The target was a glutathione S-transferase family protein from Pseudomonadota. Its site was a largely helical surface, with nonpolar side chains bordered by charged residues and loops.

Target sequence: MIDRRIEAEGFASVMEAIRNTVAGLKDCAIAGPHSYAQIQDLIARSKQRVANFYSDLEQSLKTSAYVAGKGFSVADITTLVTIDFAINAISMPIPETAEAVKTWYAKVAARPSSQA

The starting binder was a 74-residue minibinder that laid two helices across this site: SRKEIAEELEEIFERFKNRMAGVFEKYGSIDVDGFEDEEEFDRYLAELLKELREDLQRLIEIIMKAVEEDKKRR

This is the structural model for those sequences.
């Protein structure tokens, strides 16, 4: 079974941080016909949720070669993209202490078709 | 406008989420036996990674557009 909870939580948290951080979205933190103010405390919580995403992933990868188990799968792809999102959109790289995540990320990113 | 940018960002975010869910729906249940070997399966998933990375790049570009639109309001 592919467990999507880790990357889904991480991805949603990055989006929440963006909606509340980007000055161009003032009063538009939620899309739609109504105005919603950006919330500063929510940015901090969203970043904490991203840190928890990294922590949960680290624990999983200490006991599993890939996100869904012993083999490369769709879960590794979606998780890699979630990490890229955190890095590039909100400047939250893989923590220095997350050795299993760093090793896994390098392995997945180095695959020949990932570099095409 | 900010409102239009917020709508565009949400549409791209939802499209990206739906694509990831569709990938799981289509390929999450595909047995490796449907491919000649593990390397063929790996290449198939790597093409999906390339497509998802391209979608992510568009999302980042829309975020940067929101930053630039705010500057023009000055």

All structures and binding outcomes here were computer predictions rather than measurements. Each variant was built on, and compared with, the best design so far.

## Variant 1

Threonine in place of Phe13, with glutamate in place of Leu56, was predicted to stabilize the complex. The smaller Thr13 still touched the target's Phe11 and Met15. Glu56 stayed against the target's Asp84 and Phe85 and added a hydrogen bond to the Phe85 backbone, which leucine's side chain cannot make. That bond may have helped, though neither swap was tested alone. Both were carried forward.

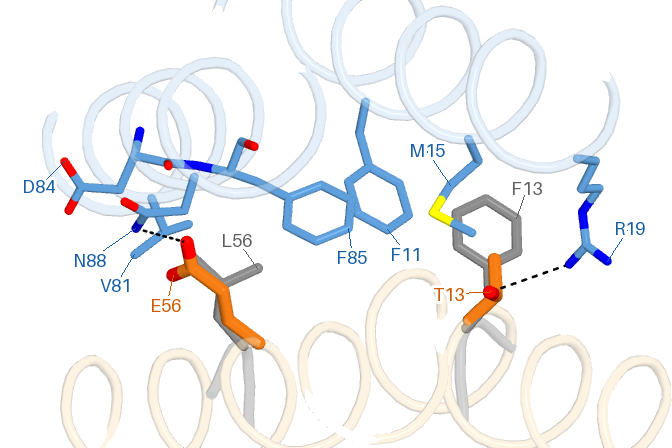
Glutamate in place of Leu56 and threonine in place of Phe13 near the target's Phe11, Met15, Asp84 and Phe85, with old side chains gray, new ones orange and target residues blue. Throughout, dashed lines are the polar contacts of just the one model drawn; the text follows the consensus of the predictions, so the two can differ.

## Variant 2

Glutamate in place of Leu59 and alanine in place of Ile60 were predicted to diminish binding. Position 59 kept the target's Phe85 but lost Phe11, while alanine fell short of Phe85 and Ala89, which isoleucine had reached. This nonpolar patch probably favored larger hydrophobic partners.

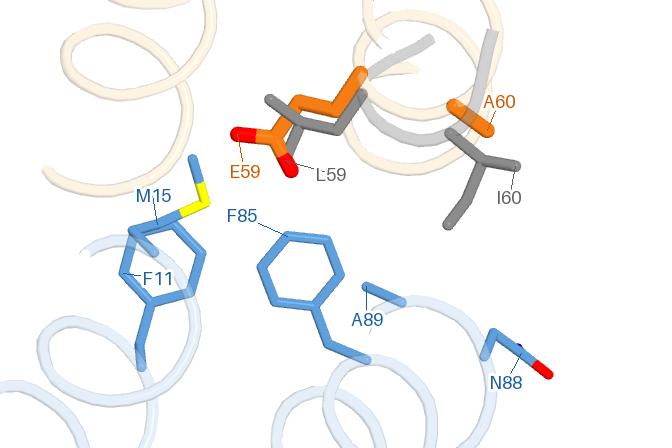
Glutamate in place of Leu59 and alanine in place of Ile60, beside the target's Phe11, Phe85 and Ala89.

## Variant 3

With phenylalanine in place of Leu9 and threonine in place of Asp42, predicted binding diminished. The ring kept the target's Met15 and traded Arg19 for Ile18 and Leu25. Neutral Thr42 gave up aspartate's salt bridge to the target's Arg111, a plausible cost.

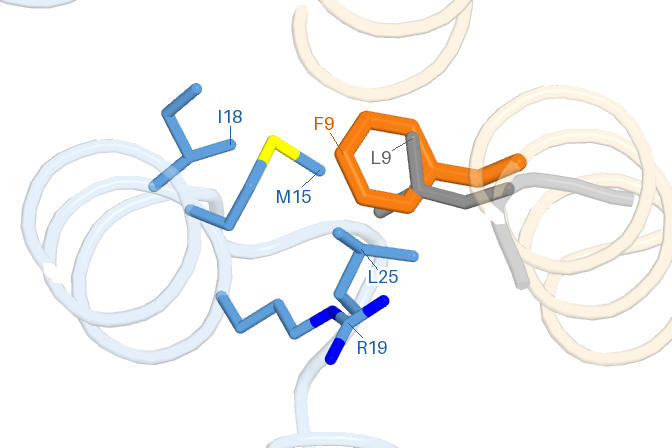
Phenylalanine in place of Leu9, among the target's Met15, Ile18, Arg19 and Leu25.

## Variant 4

Tyrosine in place of Lys3, methionine in place of Ile5 and tyrosine in place of Lys17 were together predicted to destabilize the complex. Position 3 lost the target's Cys28, and position 5 lost its faint touch on Leu25. Tyr17 met the target's Phe11 as lysine had, so the rings brought no new partners.

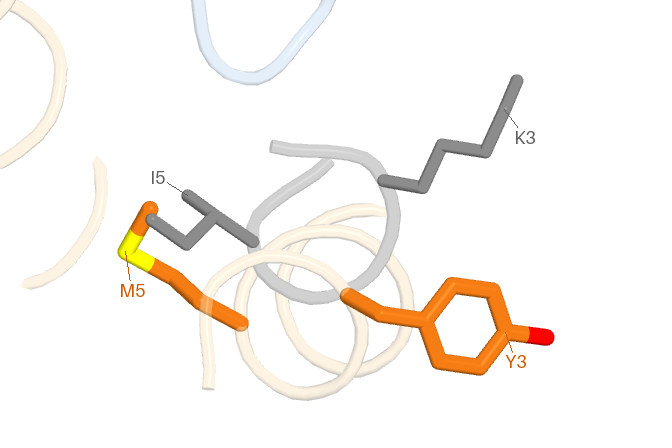
Tyrosine in place of Lys3 and methionine in place of Ile5, with the old binder overlaid on the new pose and no target residue near enough to draw.

## Variant 5

Methionine in place of Asp42, plus isoleucine in place of Leu52, was predicted to diminish binding sharply. Met42 rested against the target's Phe72 instead of pairing with Arg111, apparently a poor exchange. Ile52 kept the target's Val81, although its different branching may also have mattered.

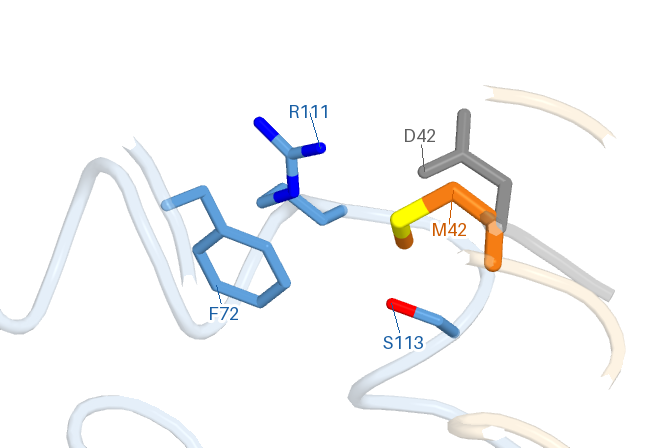
Methionine in place of Asp42, near the target's Phe72, Arg111 and Ser113.

## Variant 6

This variant put glycine in place of Ala6, isoleucine in place of Leu9 and histidine in place of Glu56, and was predicted to destabilize the complex greatly. The old residues had met the target's Ala31, Met15, Arg19, Asp84 and Phe85. Glycine can loosen a helix, but the binder could not be placed reliably, so contacts offered no explanation.

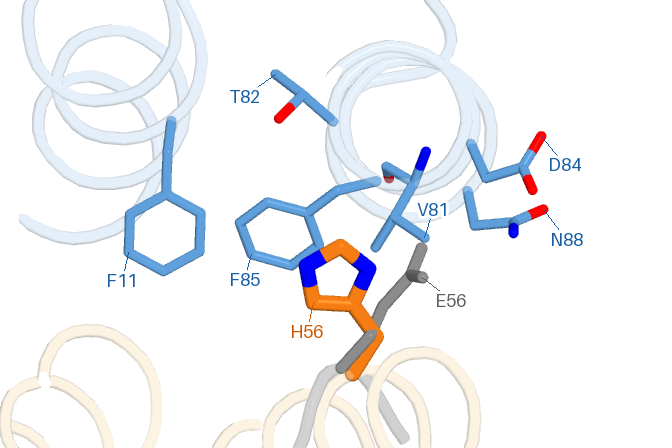
Histidine in place of Glu56, with the target's Val81, Asp84 and Phe85.

## Variant 7

Arginine in place of Lys3, histidine in place of Phe24 and leucine in place of Ile60 were predicted to boost binding. His24 stayed against the target's Ala75 and, unlike phenylalanine, hydrogen-bonded to Glu7 and Thr78, suggesting that a polar ring suited this spot. Arg3 traded the target's Cys28 for a hydrogen bond to the Pro33 backbone. Leu60 added the target's Asn88 to Phe85 and Ala89. The binder's Glu56 lost its backbone bond, but the swaps won as a group and were kept.

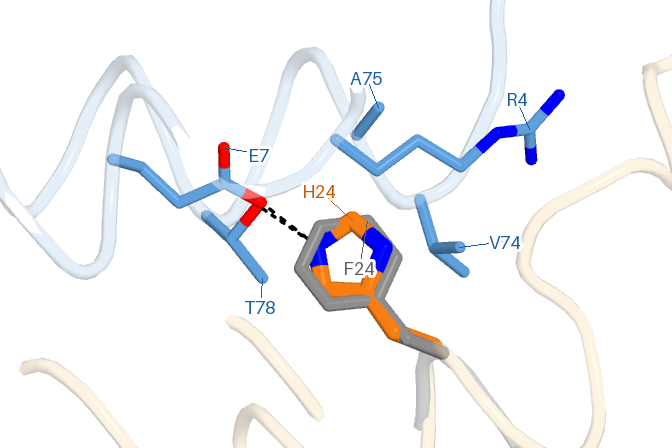
Histidine in place of Phe24, beside the target's Glu7, Ala75 and Thr78.

## Variant 8

Predicted binding fell with leucine in place of Ala6 and isoleucine in place of Ala46. Leu6 reached the target's Cys28, and Ile46 added Ala116 to Ser113. However, the binder's Arg3 lost its hydrogen bond and its Leu9 left the target's Met15, so the added bulk may have displaced the first helix.

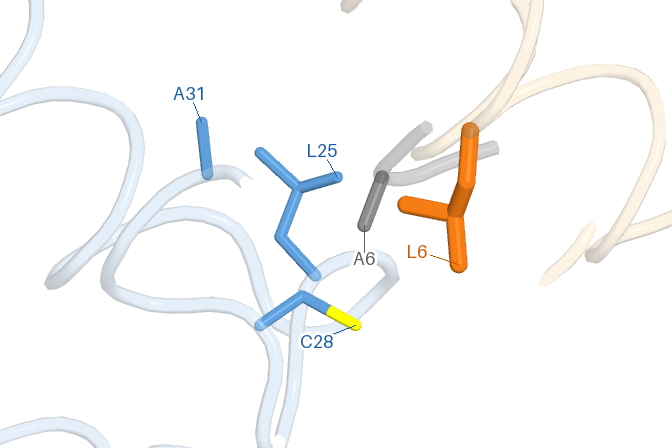
Leucine in place of Ala6, near the target's Leu25, Cys28 and Ala31.

## Variant 9

Glutamate in place of Arg3 and arginine in place of Ile63 were predicted to destabilize the complex severely. Glu3 could not donate arginine's hydrogen bond to the target's Pro33 backbone. Arg63 left the target's Ile18 for Val22 and Ala89, bonding to the latter's backbone but bringing charge into nonpolar surroundings. The binder's His24 also lost the target's Thr78.

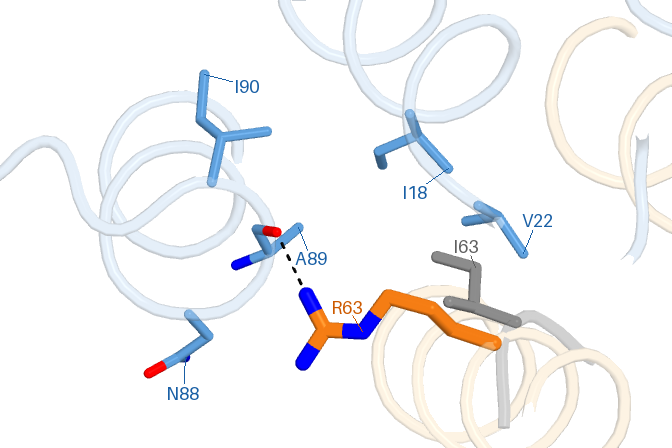
Arginine in place of Ile63, among the target's Ile18, Val22 and Ala89.

## Variant 10

Asparagine in place of Asp31, with lysine in place of Leu59, was predicted to diminish binding greatly. Asn31, in the binder's loop, left the target's Gly71 and only grazed Phe72 and Ser73. Lys59 added the target's Met15 to Phe11 and Phe85 but, like glutamate earlier, set a charge against hydrophobic groups, probably at a cost.

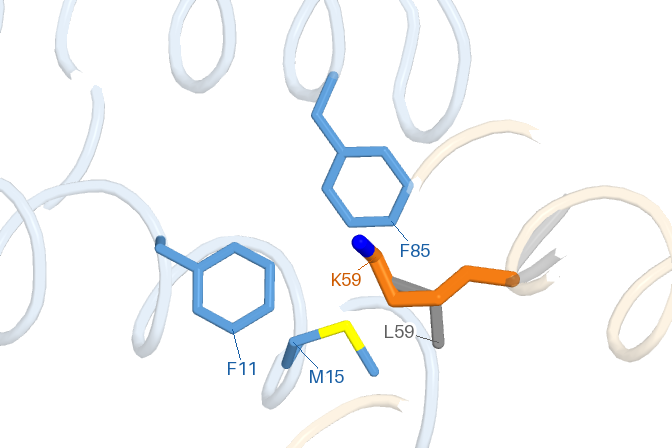
Lysine in place of Leu59, against the target's Phe11, Met15 and Phe85.

## Variant 11

A large loss of stability was predicted for leucine in place of Arg53 with histidine in place of Leu59. Arginine had hydrogen-bonded to the target's Ser114 backbone, and Leu59 had touched its Phe11 and Phe85. No dependable arrangement emerged, leaving the new contacts and the cause uncertain.

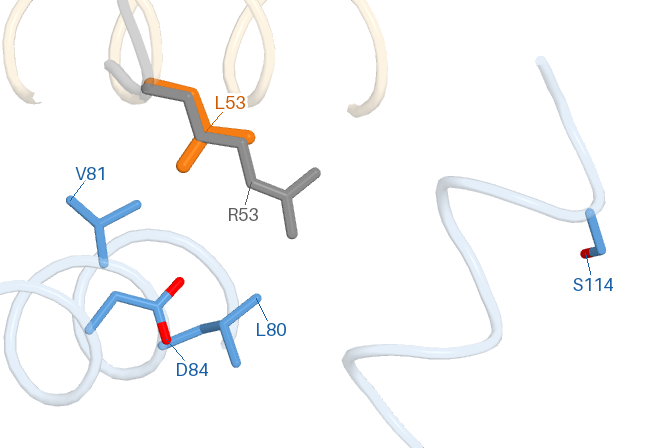
Leucine in place of Arg53, with the target's Leu80, Asp84 and Ser114.

## Variant 12

Tyrosine in place of His24, arginine in place of Asp42 and isoleucine in place of Leu52 were predicted to destabilize the complex markedly. Tyr24 lost histidine's hydrogen bonds to the target's Glu7 and Thr78 and merely brushed Met1, perhaps being too long to fit. Arg42 faced the target's Arg111, likely turning attraction into repulsion. Ile52 retained the target's Val81.

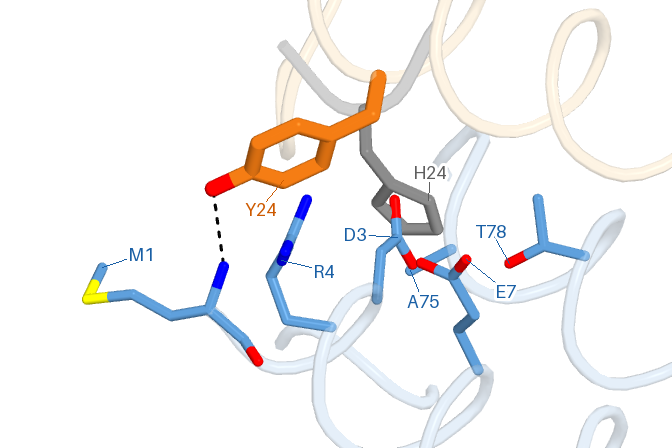
Tyrosine in place of His24, near the target's Met1, Glu7 and Thr78.

## Variant 13

With asparagine in place of Arg2, lysine in place of Asp42 and asparagine in place of Leu60, predicted binding dropped steeply. Asn2 preserved a hydrogen bond to the target's Lys26 backbone, but Lys42 forfeited the Arg111 salt bridge, and polar Asn60 came away from the target's Phe85, Asn88 and Ala89. The binder's Glu10 also lost its salt bridge to the target's Arg19, so several losses may have added up.

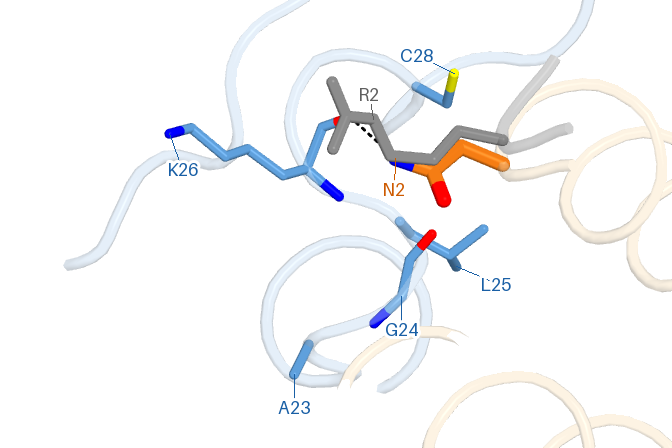
Asparagine in place of Arg2, beside the target's Gly24, Lys26 and Cys28.

## Variant 14

Tyrosine in place of Thr13, with alanine in place of Phe16, was predicted to boost binding greatly. Threonine had touched only the target's Phe11, whereas Tyr13 spanned Phe11, Ala12 and Met15. Ala16 kept the target's Phe11 but released Val81, and the binder's Met20 now reached both. Shifting the bulk from position 16 to 13 may have let the helix sit more snugly. The pair was carried forward.

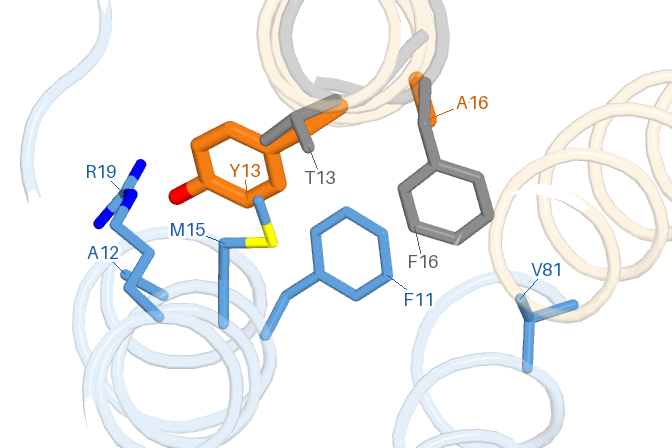
Tyrosine in place of Thr13 and alanine in place of Phe16, by the target's Phe11, Ala12, Met15 and Val81.

## Variant 15

Glycine in place of Val23, glutamate in place of Tyr27 and isoleucine in place of Ala66 were predicted to destabilize the complex. Gly23 nearly lost the target's Val74, while Glu27 stayed against it and bonded to its backbone. Ile66 added the target's Val22 and Leu25 to Gly24. Thinner hydrophobic cover over Val74 may have outweighed these gains.

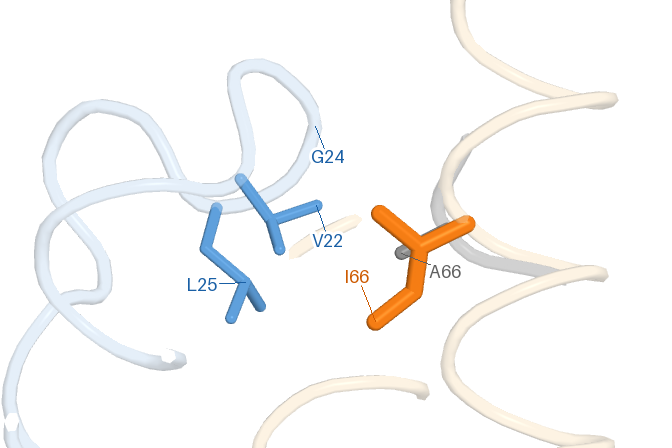
Isoleucine in place of Ala66, near the target's Val22, Gly24 and Leu25.

## Variant 16

Binding was predicted to diminish with leucine in place of Arg2, glutamate in place of Tyr27 and alanine in place of Leu49. Leu2 kept the target's Gly24 but lost Lys26. Glu27 hydrogen-bonded to the target's Ser73, yet lay near the like-charged Asp3. Ala49 held the target's Ile77 but fell short of Leu80 and Ser114, possibly leaving a gap.

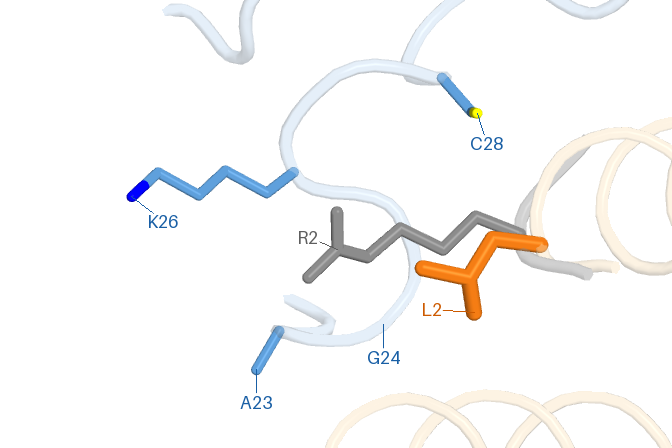
Leucine in place of Arg2, beside the target's Gly24 and Lys26.

## Variant 17

Leucine in place of Arg2, arginine in place of Asp42 and glutamine in place of Leu45 were predicted to destabilize the complex. Leu2 again lost the target's Lys26, and Arg42 found no steady partner to replace Arg111. Gln45 kept the target's Phe72 and Ile77 but lost Ser73 and Val74, its amide probably ill suited to this greasy patch.

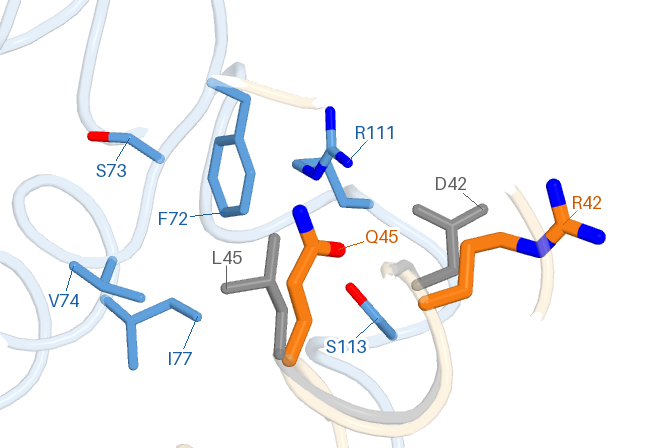
Glutamine in place of Leu45 and arginine in place of Asp42, near the target's Phe72, Val74, Ile77 and Arg111.

## The overall best design

Variant 14 was the overall best, with a confidently modelled interface and much stronger predicted binding than the start. Its changed residues were Arg3, Tyr13, Ala16, His24, Glu56 and Leu60.

Final sequence: SRREIAEELEEIYERAKNRMAGVHEKYGSIDVDGFEDEEEFDRYLAELLKELREDEQRLLEIIMKAVEEDKKRR

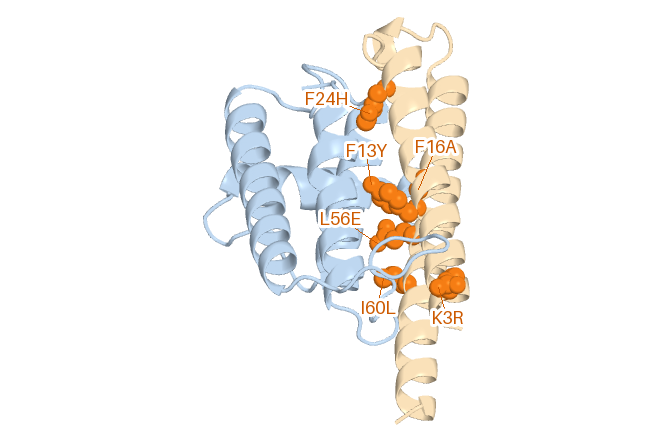
The whole final complex, with the target pale blue, the binder pale orange and side chains that differ from the start as orange spheres.

## What the target wanted

Swaps always came in groups, so single-position preferences remained inferences. On the binder's first helix, the predictions favored tyrosine at 13 paired with alanine at 16 over the target's Phe11, with Met20 alongside and Val23 and Tyr27 covering the target's Val74. On the second, they favored leucines at 45, 49 and 52 along the target's Ile77 to Val81, and hydrophobic residues at 59, 60 and 63 against its Phe85, Ala89 and Ile18.

Among polar residues, they favored the binder's His24 bonding to the target's Glu7 and Thr78, Asp42 pairing with its Arg111, and Arg3 and Arg53 reaching its backbone. The binder's Glu10 stayed paired with the target's Arg19, and Glu56 was tolerated despite the target's nearby Asp84.

The predictions favored avoiding replacements for Asp42, charged or polar side chains at binder positions 45, 59, 60 and 63, and shrinkage at 23, 49 or 60.